# A nanobody against a Butyrivibrio Knr4/Smi1-like protein

A phenylalanine on a loop, surrounded by charged and polar side chains, marks this site on a Knr4/Smi1-like domain-containing protein from Butyrivibrio. All structures and binding effects described here were predicted by computation, and none is an experimental finding.

Target sequence: MLISKFCKENFNVSLGELENKIGCALPSEYARFLEKYNGGFTPKTKWTGKNKSDIRGFLGIGISDDYWNLEEEIKYEKSNDLFRNSFLPIAKNSFGDLFCINVDDGEIWFAYHDNDKRIKIADGFAEFIAKCKSESIGHIRTIEERKQGMIDAGVWHLFSEDMVEDWQKEIDRYSNMTQEEVTF

Starting nanobody: EVQLQASGGGFVQPGGSLRLSCAASGSLFGIDAIGWFRQAPGKEREFVSAISLEFDDLSYYADSVKGRFTISRDNSKNTVYLQMNSLRAEDTATYYCAPYGSYPGRDRSGYWGQGTQVTVSS

Predicted complex (target, then binder):
């Protein structure tokens, strides 16, 4: 699996504070992953095991974007209910569904965002990561390719210059992603 | 932000079919999926279907439409489709397409456009 860390210059990740908040030690494989990477984006990444899904990223400690912040995630009603039942959210797919680790036994579970259904998908974190398949980001569409995309879709009349600024931010974001092989 | 425009609605008899289109006209960066939603008069907007923008074989459906509706996309045209088969009177609504998934939990109502009307009536 390939990951792009949220911050290249992370400070020391304090697992002790997180473990105090959750009331138990993290499963050792996940703890090592969290210390080494502190979450990150996983573009073009697919879980290939039971209950197939994409993965967009892993939650981290103290991440400025609340959506990817592990401590903020467990405050939401659904994630808080999971957390109180030993299911710690660790990753999200493109639909907002949660990958969780059972902190008692290290099992990996999938939780739907829009219902109460939960599915065990892996026996542990190492198996979970090993069955994630990533592709390189590849070609990032240029401003001109994006304009041509609007022309081809018949919606050029909706174009405005503020779209170019948003497109440039996207190009810069993907250009700055450094995908690295996950080892822990 | 991305602008999404739904089209392809119309009048159809029960048991008929329609194909809706959702054209994207902006940046799709940070948007993991495109969703279809619908709103009938006097009801709240409800989820219908979603498709991953990175993996065409990853789709999700509301229970009320499973087996009748199929979501797909055409990357060359930057368009998402909703094929609606075996239509019922209860499918009558305005259909919207919008960003779905890991997009920050912001109010997305401004990105939904005007929608497209689907009317199922004898």
């Amino acid at each position: 699996m390939l990951i792009s860390k949220f911050c290249k210059e992370n400070f020391n990740v304090s697992l002790g504070e997180l473990e105090n908040k959750i009331g138990c030690a993290l499963p050792s494989e996940y703890a090592r992953f969290l210390e080494k990477y502190n979450g990150g984006f996983t573009p073009k990444t697919k879980w290939t095991g039971k209950n197939k899904s994409d993965i967009r990223g892993f939650l981290g400690i103290g991440i400025s974007d609340d959506y990817w912040n592990l401590e903020e995630e467990i405050k939401y009603e659904k994630s808080n209910d999971l957390f109180r039942n030993s299911f710690l959210p660790i990753a999200k797919n493109s639909f907002g569904d949660l990958f969780c680790i059972n902190v008692d036994d290290g099992e990996i579970w999938f939780a739907y965002h829009d219902n109460d259904k939960r599915i065990k998908i892996a026996d542990g974190f190492a198996e979970f990561i090993a069955k994630c398949k990533s592709e390189s980001i590849g070609h990032i569409r240029t401003i001109e390719e994006r304009k041509q995309g609007m022309i081809d879709a018949g919606v050029w009349h909706l174009f405005s210059e503020d779209m170019v600024e948003d497109w440039q931010k996207e190009i810069d974001r993907y250009s700055n992603m450094t995908q690295e092989e996950v080892t822990f | 932000e991305v602008q999404l425009q739904a089209s392809g609605g119309g009048f159809v008899q029960p048991g008929g079919s329609l194909r809706l289109s959702c054209a994207a006209s902006g940046s799709l960066f940070g948007i993991d999926a495109i969703g279809w939603f619908r709103q009938a008069p006097g009801k709240e907007r409800e989820f219908v279907s979603a498709i991953s923008l990175e993996f065409d074989d990853l789709s999700y459906y509301a229970d009320s439409v499973k087996g009748r509706f199929t979501i797909s996309r055409d990357n060359s045209k930057n368009t998402v489709y909703l094929q609606m088969n075996s239509l019922r009177a209860e499918d009558t609504a305005t259909y919207y397409c919008a960003p779905y998934g890991s997009y920050p939990g912001r109010d997305r109502s401004g990105y939904w456009g005007q929608g497209t009307q689907v009317t199922v009536s004898s």

Numbering is sequential along each chain and follows no antibody scheme. Each step was compared with the parent sequence, meaning the best design up to that point.

## The three CDRs around target Phe95

Step 1 was F29T+F55K+Y100V. In the binder, Phe29 (CDR1) had touched target Glu170, Phe55 (CDR2) had rested against target Lys44, Thr45, Lys46 and Asp54, and Tyr100 (CDR3) had met target Phe95 and hydrogen-bonded to His113. Predicted binding was judged worse, and the parent stayed. The variant could not be placed reliably, perhaps because three aromatic contacts went at once.

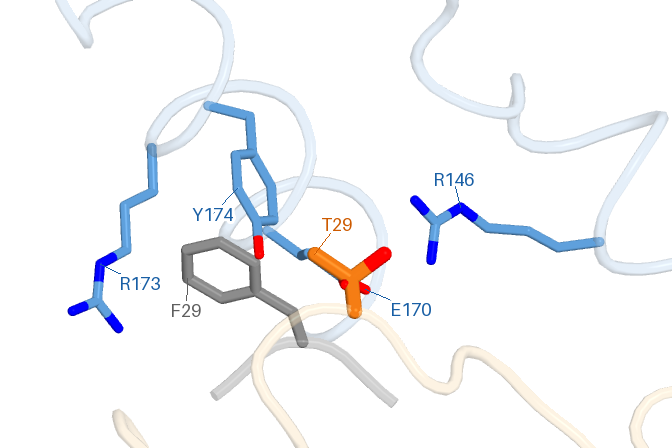
F29T laid onto the earlier pose near target Glu170 and Arg173, with the old side chain gray, the new one orange and target residues blue. Here and below, any dashes link polar atoms that lie close in one sampled model; the text follows the consensus of the predictions, so the two can differ.

Step 2 was D32N+Y103E+D107K. Binder Asp32 had touched target Ser94 and formed a salt bridge with Arg56. In CDR3, Tyr103 had grazed target Tyr67, and Asp107 had no lasting partner. The modeled interface was plausibly far more stable, and this became the parent sequence. Asn32 kept only the Ser94 contact, Glu103 settled against Tyr67, and Lys107 stayed free. The pose shifted, and framework Tyr60 gained hydrogen bonds to target Asn93 and Asp97. That reseating may explain the gain, though no single mutation could be credited.

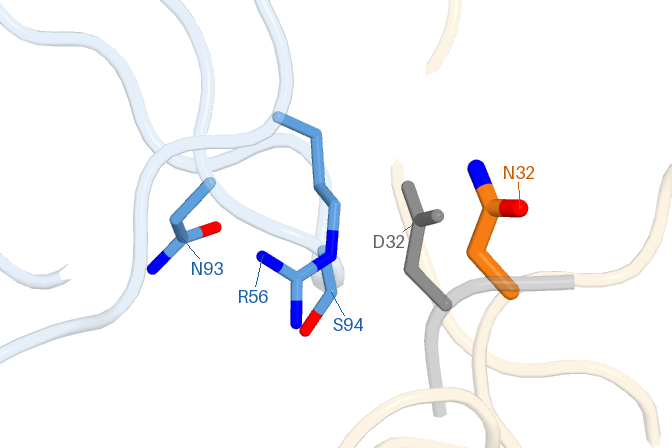
D32N beside target Arg56, Asn93 and Ser94.

Step 3 was F55S, at a binder phenylalanine that now touched only target Lys44. The mutation would probably improve binding, and it was carried forward. Ser55 lay against target Asp54, and binder Arg106 reached target Tyr76, although contacts with target Glu170 and Ala153 lapsed. A small hydroxyl side chain likely suited this charged edge better than a ring.

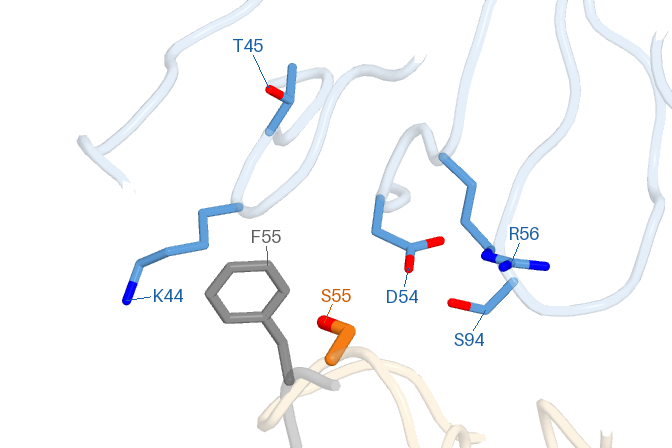
F55S among target Lys44, Asp54 and Arg56.

Step 4 was S52T+S102N+R108Y. Binder Ser52 had hydrogen-bonded to target Ser94 and touched Phe95, Ser102 had shared a backbone hydrogen bond with Phe95, and Arg108 had no regular contact. When modeled, the complex was strongly destabilized, so the parent was retained. Both hydrogen bonds disappeared: Thr52 merely rested on Ser94 and Phe95, while Asn102 brushed target Tyr67, Phe95 and Gly96. Tyr108 found no partner. Larger residues may have fitted poorly so close to the target loop.

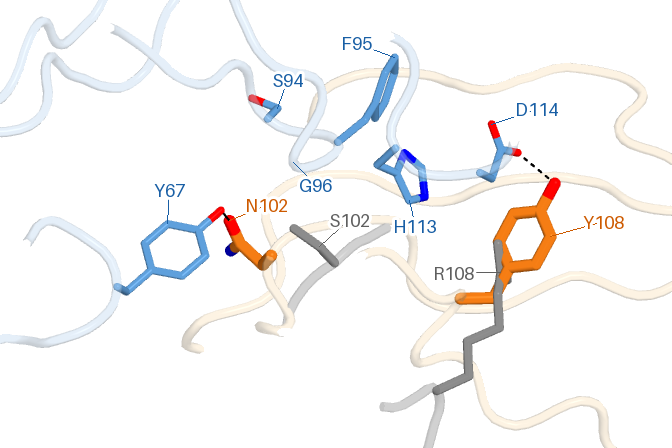
S102N and R108Y, with target Tyr67, Phe95, Gly96 and His113.

Step 5 was Y100M. Binder Tyr100 had lain against target Phe95 and His113 and hydrogen-bonded to Asp114. Binding was predicted to be far worse, and the tyrosine stayed. Met100 reached only His113, the pose moved, and binder Tyr60 lost its bonds to target Asn93 and Asp97. Methionine has neither ring nor hydroxyl, which suggested that these helped seat the whole nanobody.

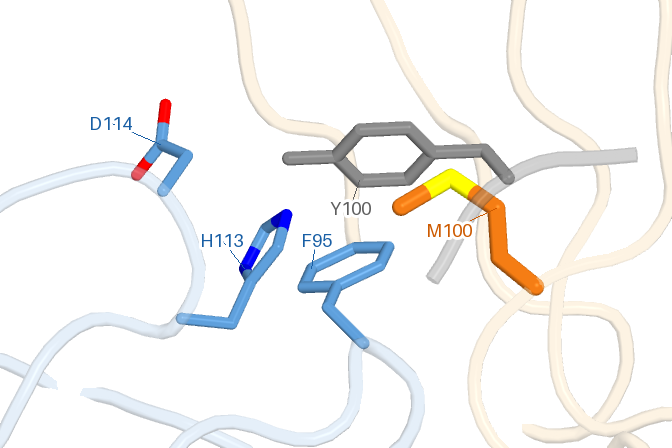
Y100M beside target Phe95, His113 and Asp114.

Step 6 was F29L+L58R+Y100N. Binder Phe29 had met target Asp166, Lys169 and Arg173, Leu58 in CDR2 had met target Asp54 and Phe95, and Tyr100 had the contacts just described. The predicted interface was much less stable, and the variant was dropped. No dependable pose emerged. Losing Tyr100 was a likely cause, given step 5, but the other mutations may have contributed.

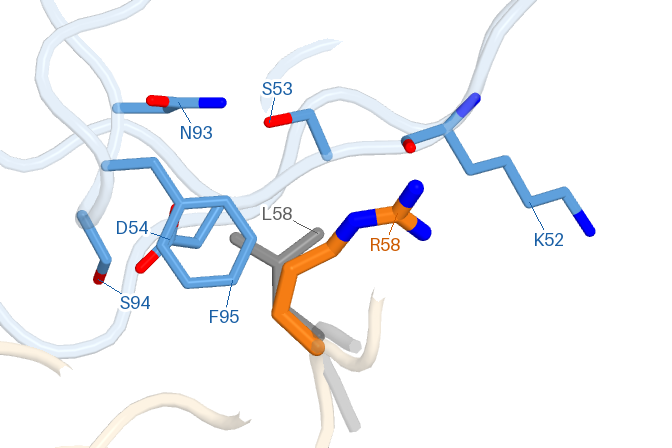
L58R laid onto the earlier pose near target Asp54, Asn93 and Phe95.

## The flanking helices and the Lys46 edge

Step 7 was G26L+S55R+R106Y. Binder Gly26 in CDR1 had skimmed target Asp162 and Met163, Ser55 had touched target Asp54, and Arg106 had rested on target Tyr76. Together the mutations would probably compromise binding severely, and none was kept. Leu26 and Tyr106 made no sustained contact. Arg55 met Asp54 but also pressed against target Lys46, so repulsion between positive charges may have added to the losses.

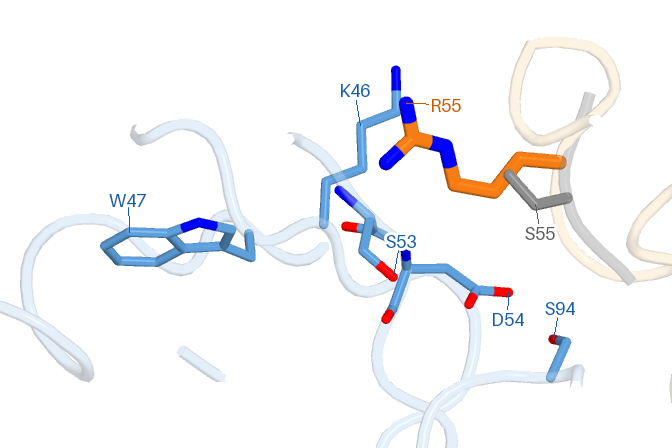
S55R near target Lys46 and Asp54.

Step 8 was F29W, where the binder's ring had lain along target Asp166, Lys169 and Arg173. The modeled complex was essentially unaffected, and the parent stood. Trp29 exchanged Arg173 for Glu170 on the same helix, while binder Arg106 left target Tyr76. This polar surface apparently accepted a larger ring without rewarding it.

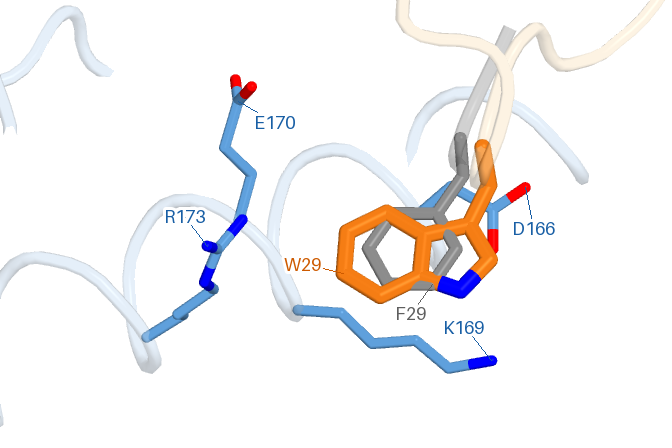
F29W alongside target Asp166, Lys169, Glu170 and Arg173.

Step 9 was G105S, at a CDR3 glycine with no consistent target contact. Predicted binding was judged better, and the variant became the parent sequence. Ser105 only brushed target His113, and binder Glu103 came back against target Tyr67. These modest changes hardly explained the gain, though serine may have steadied the loop by restricting its backbone.

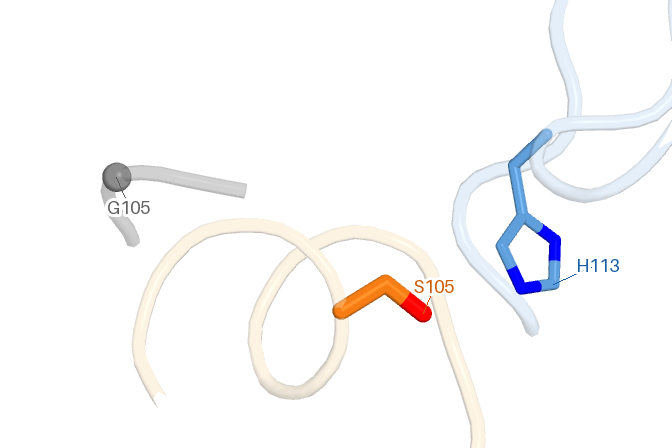
G105S near target His113, with the old binder laid onto the new pose.

Step 10 was S55H, replacing the binder serine that touched target Asp54. In the model the interface was plausibly less stable, so serine remained. His55 reached target Lys46 as well as Asp54. As with phenylalanine, a ring seemed too bulky for this edge.

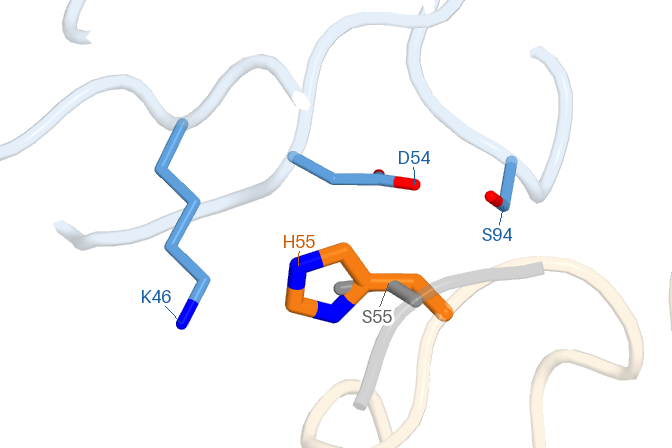
S55H beside target Lys46 and Asp54.

Step 11 was E54D in CDR2, where binder Glu54 had formed a salt bridge with target Arg56. Binding would probably be about the same, and the mutation was not adopted. The shorter aspartate still touched Arg56 but lost the bridge, while binder Ser27 gained contact with target Asp162. The bridge therefore looked dispensable.

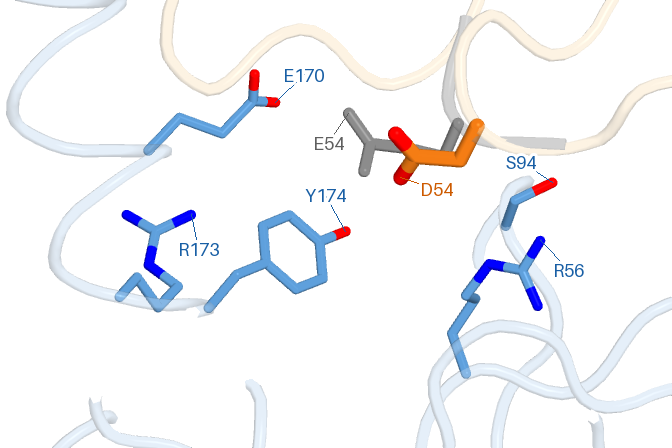
E54D near target Arg56, Glu170 and Arg173.

## CDR2 between target Lys46 and Phe95

Step 12 was F29Y+L58V+R106L. Binder Phe29 had touched target Asp166 and Lys169, and Leu58 had touched Phe95. Arg106 by now formed salt bridges with target Glu73 and Glu77 and lay on Tyr76, despite the nearby positive charge of Lys92. Modeling showed a greatly destabilized complex, and the parent was kept. Tyr29 held the same partners and Val58 added target Asp54, but Leu106 lost its hold and binder Ser52 left Phe95. The missing salt bridges were the likeliest cause, although Arg106 was never mutated alone.

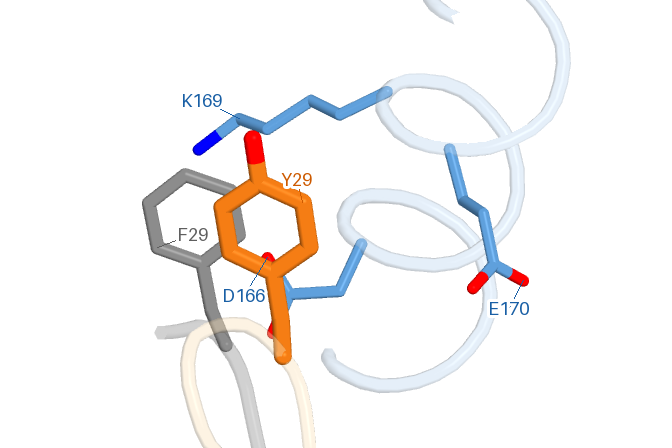
F29Y alongside target Asp166, Lys169 and Glu170.

Step 13 was L58E, at the binder leucine resting on target Phe95. Predicted binding was judged equivalent, leaving the parent in place. Glu58 kept Phe95, touched target Ser53, formed a salt bridge with Lys46 and hydrogen-bonded to the backbone of target Asp54. Those gains were possibly offset by the nearby negative charge of Asp54 and by binder Ala50 leaving Phe95.

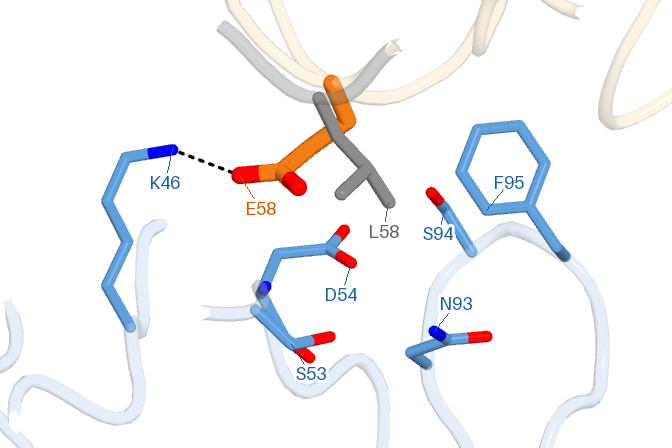
L58E among target Lys46, Ser53, Asp54 and Phe95.

Step 14 was L58Y, at the same leucine against target Phe95. The computed interface was less stable, and leucine stayed. Tyr58 hydrogen-bonded to target Ser53 and Asn93 and touched Asp54 and Phe95, so local contacts did not explain the decline. Binder Arg106 lost its bridge to target Glu77, hinting that the ring had disturbed the fit elsewhere.

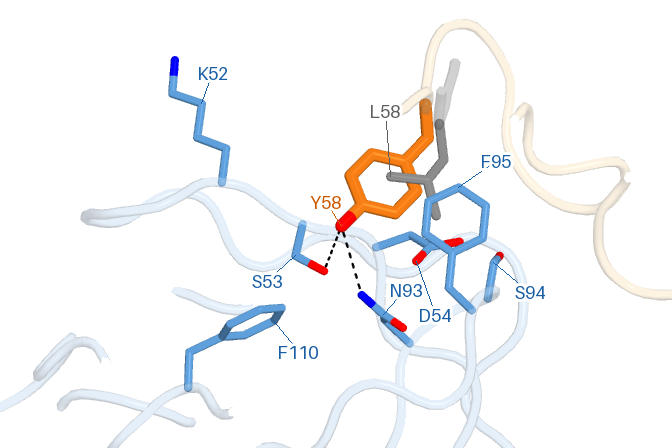
L58Y among target Ser53, Asp54, Asn93 and Phe95.

Step 15 was F29R+S55D+D57E. Binder Phe29 had touched target Asp166 and Lys169, Ser55 had touched target Asp54, and Asp57 had formed a salt bridge with target Lys46. Binding would probably be little changed, and the parent was retained. Arg29 made a backbone hydrogen bond to Asp166, Asp55 grazed target Lys44 and Tyr174, and Glu57 lost the bridge. New contacts from binder Ser27 and Leu58 may have compensated.

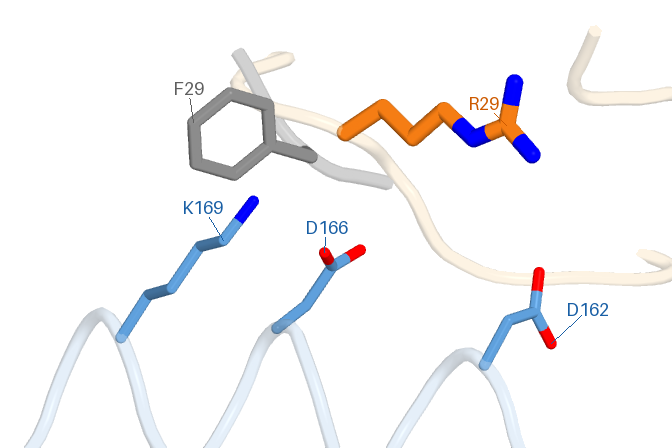
F29R near target Asp162, Asp166 and Lys169.

Step 16 was S55L, again at the binder serine beside target Asp54. When modeled, the complex was markedly destabilized, and the mutation was discarded. Leu55 lay against target Tyr174 instead. Binder Glu54 gained bonds to target Arg173 and Tyr174, but binder Asp57 and Arg106 lost their salt bridges. The bulky hydrophobic side chain probably drew CDR2 out of place.

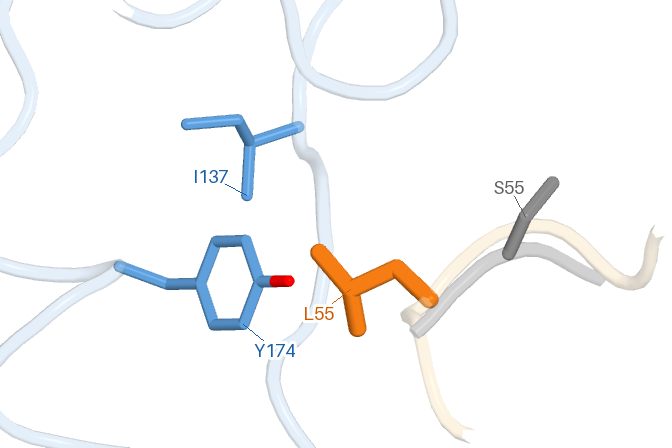
S55L near target Ile137 and Tyr174, with the old binder laid onto the new pose.

## The complete interface

The best design came from step 9 and carried D32N+F55S+Y103E+G105S+D107K. It was predicted to bind far better than the starting nanobody, with a confidently modeled interface.

Final sequence: EVQLQASGGGFVQPGGSLRLSCAASGSLFGINAIGWFRQAPGKEREFVSAISLESDDLSYYADSVKGRFTISRDNSKNTVYLQMNSLRAEDTATYYCAPYGSEPSRKRSGYWGQGTQVTVSS

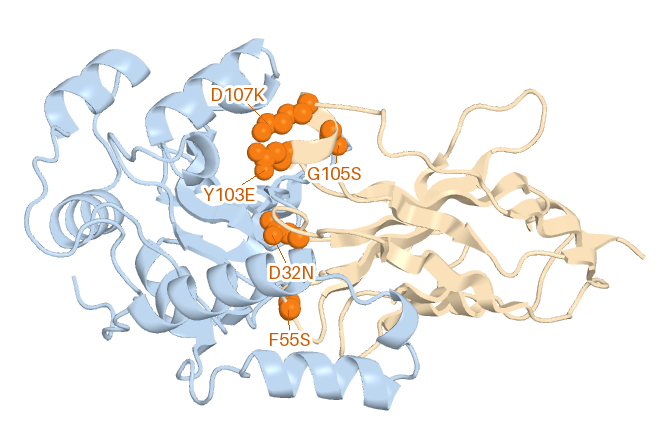
The final complex, with the target pale blue, the binder pale orange and side chains that differ from the start as orange spheres.

## What the target wants

The predictions favored enclosing target Phe95 with binder Ala33, Ala50, Ser52, Leu58, Tyr60, Tyr100 and Ser102. Tyrosine at 100 had the clearest support, offering a ring for Phe95 and His113 and a hydrogen bond to Asp114. Tyr60 added bonds to target Asn93 and Asp97. Small serines at 52 and 102 and a positive Arg106 facing target Glu73 and Glu77 also looked worth keeping, though that evidence came from combined mutations.

Elsewhere on the binder, the models preferred a small polar residue at 55 and serine over glycine at 105. Asn32, Glu103 and Lys107 helped as a set. Position 29 tolerated tryptophan, 54 aspartate and 58 glutamate, all without predicted gain. They disfavored removing Tyr100, placing tyrosine at 58, and putting a bulky side chain at 55, even when it made additional contacts.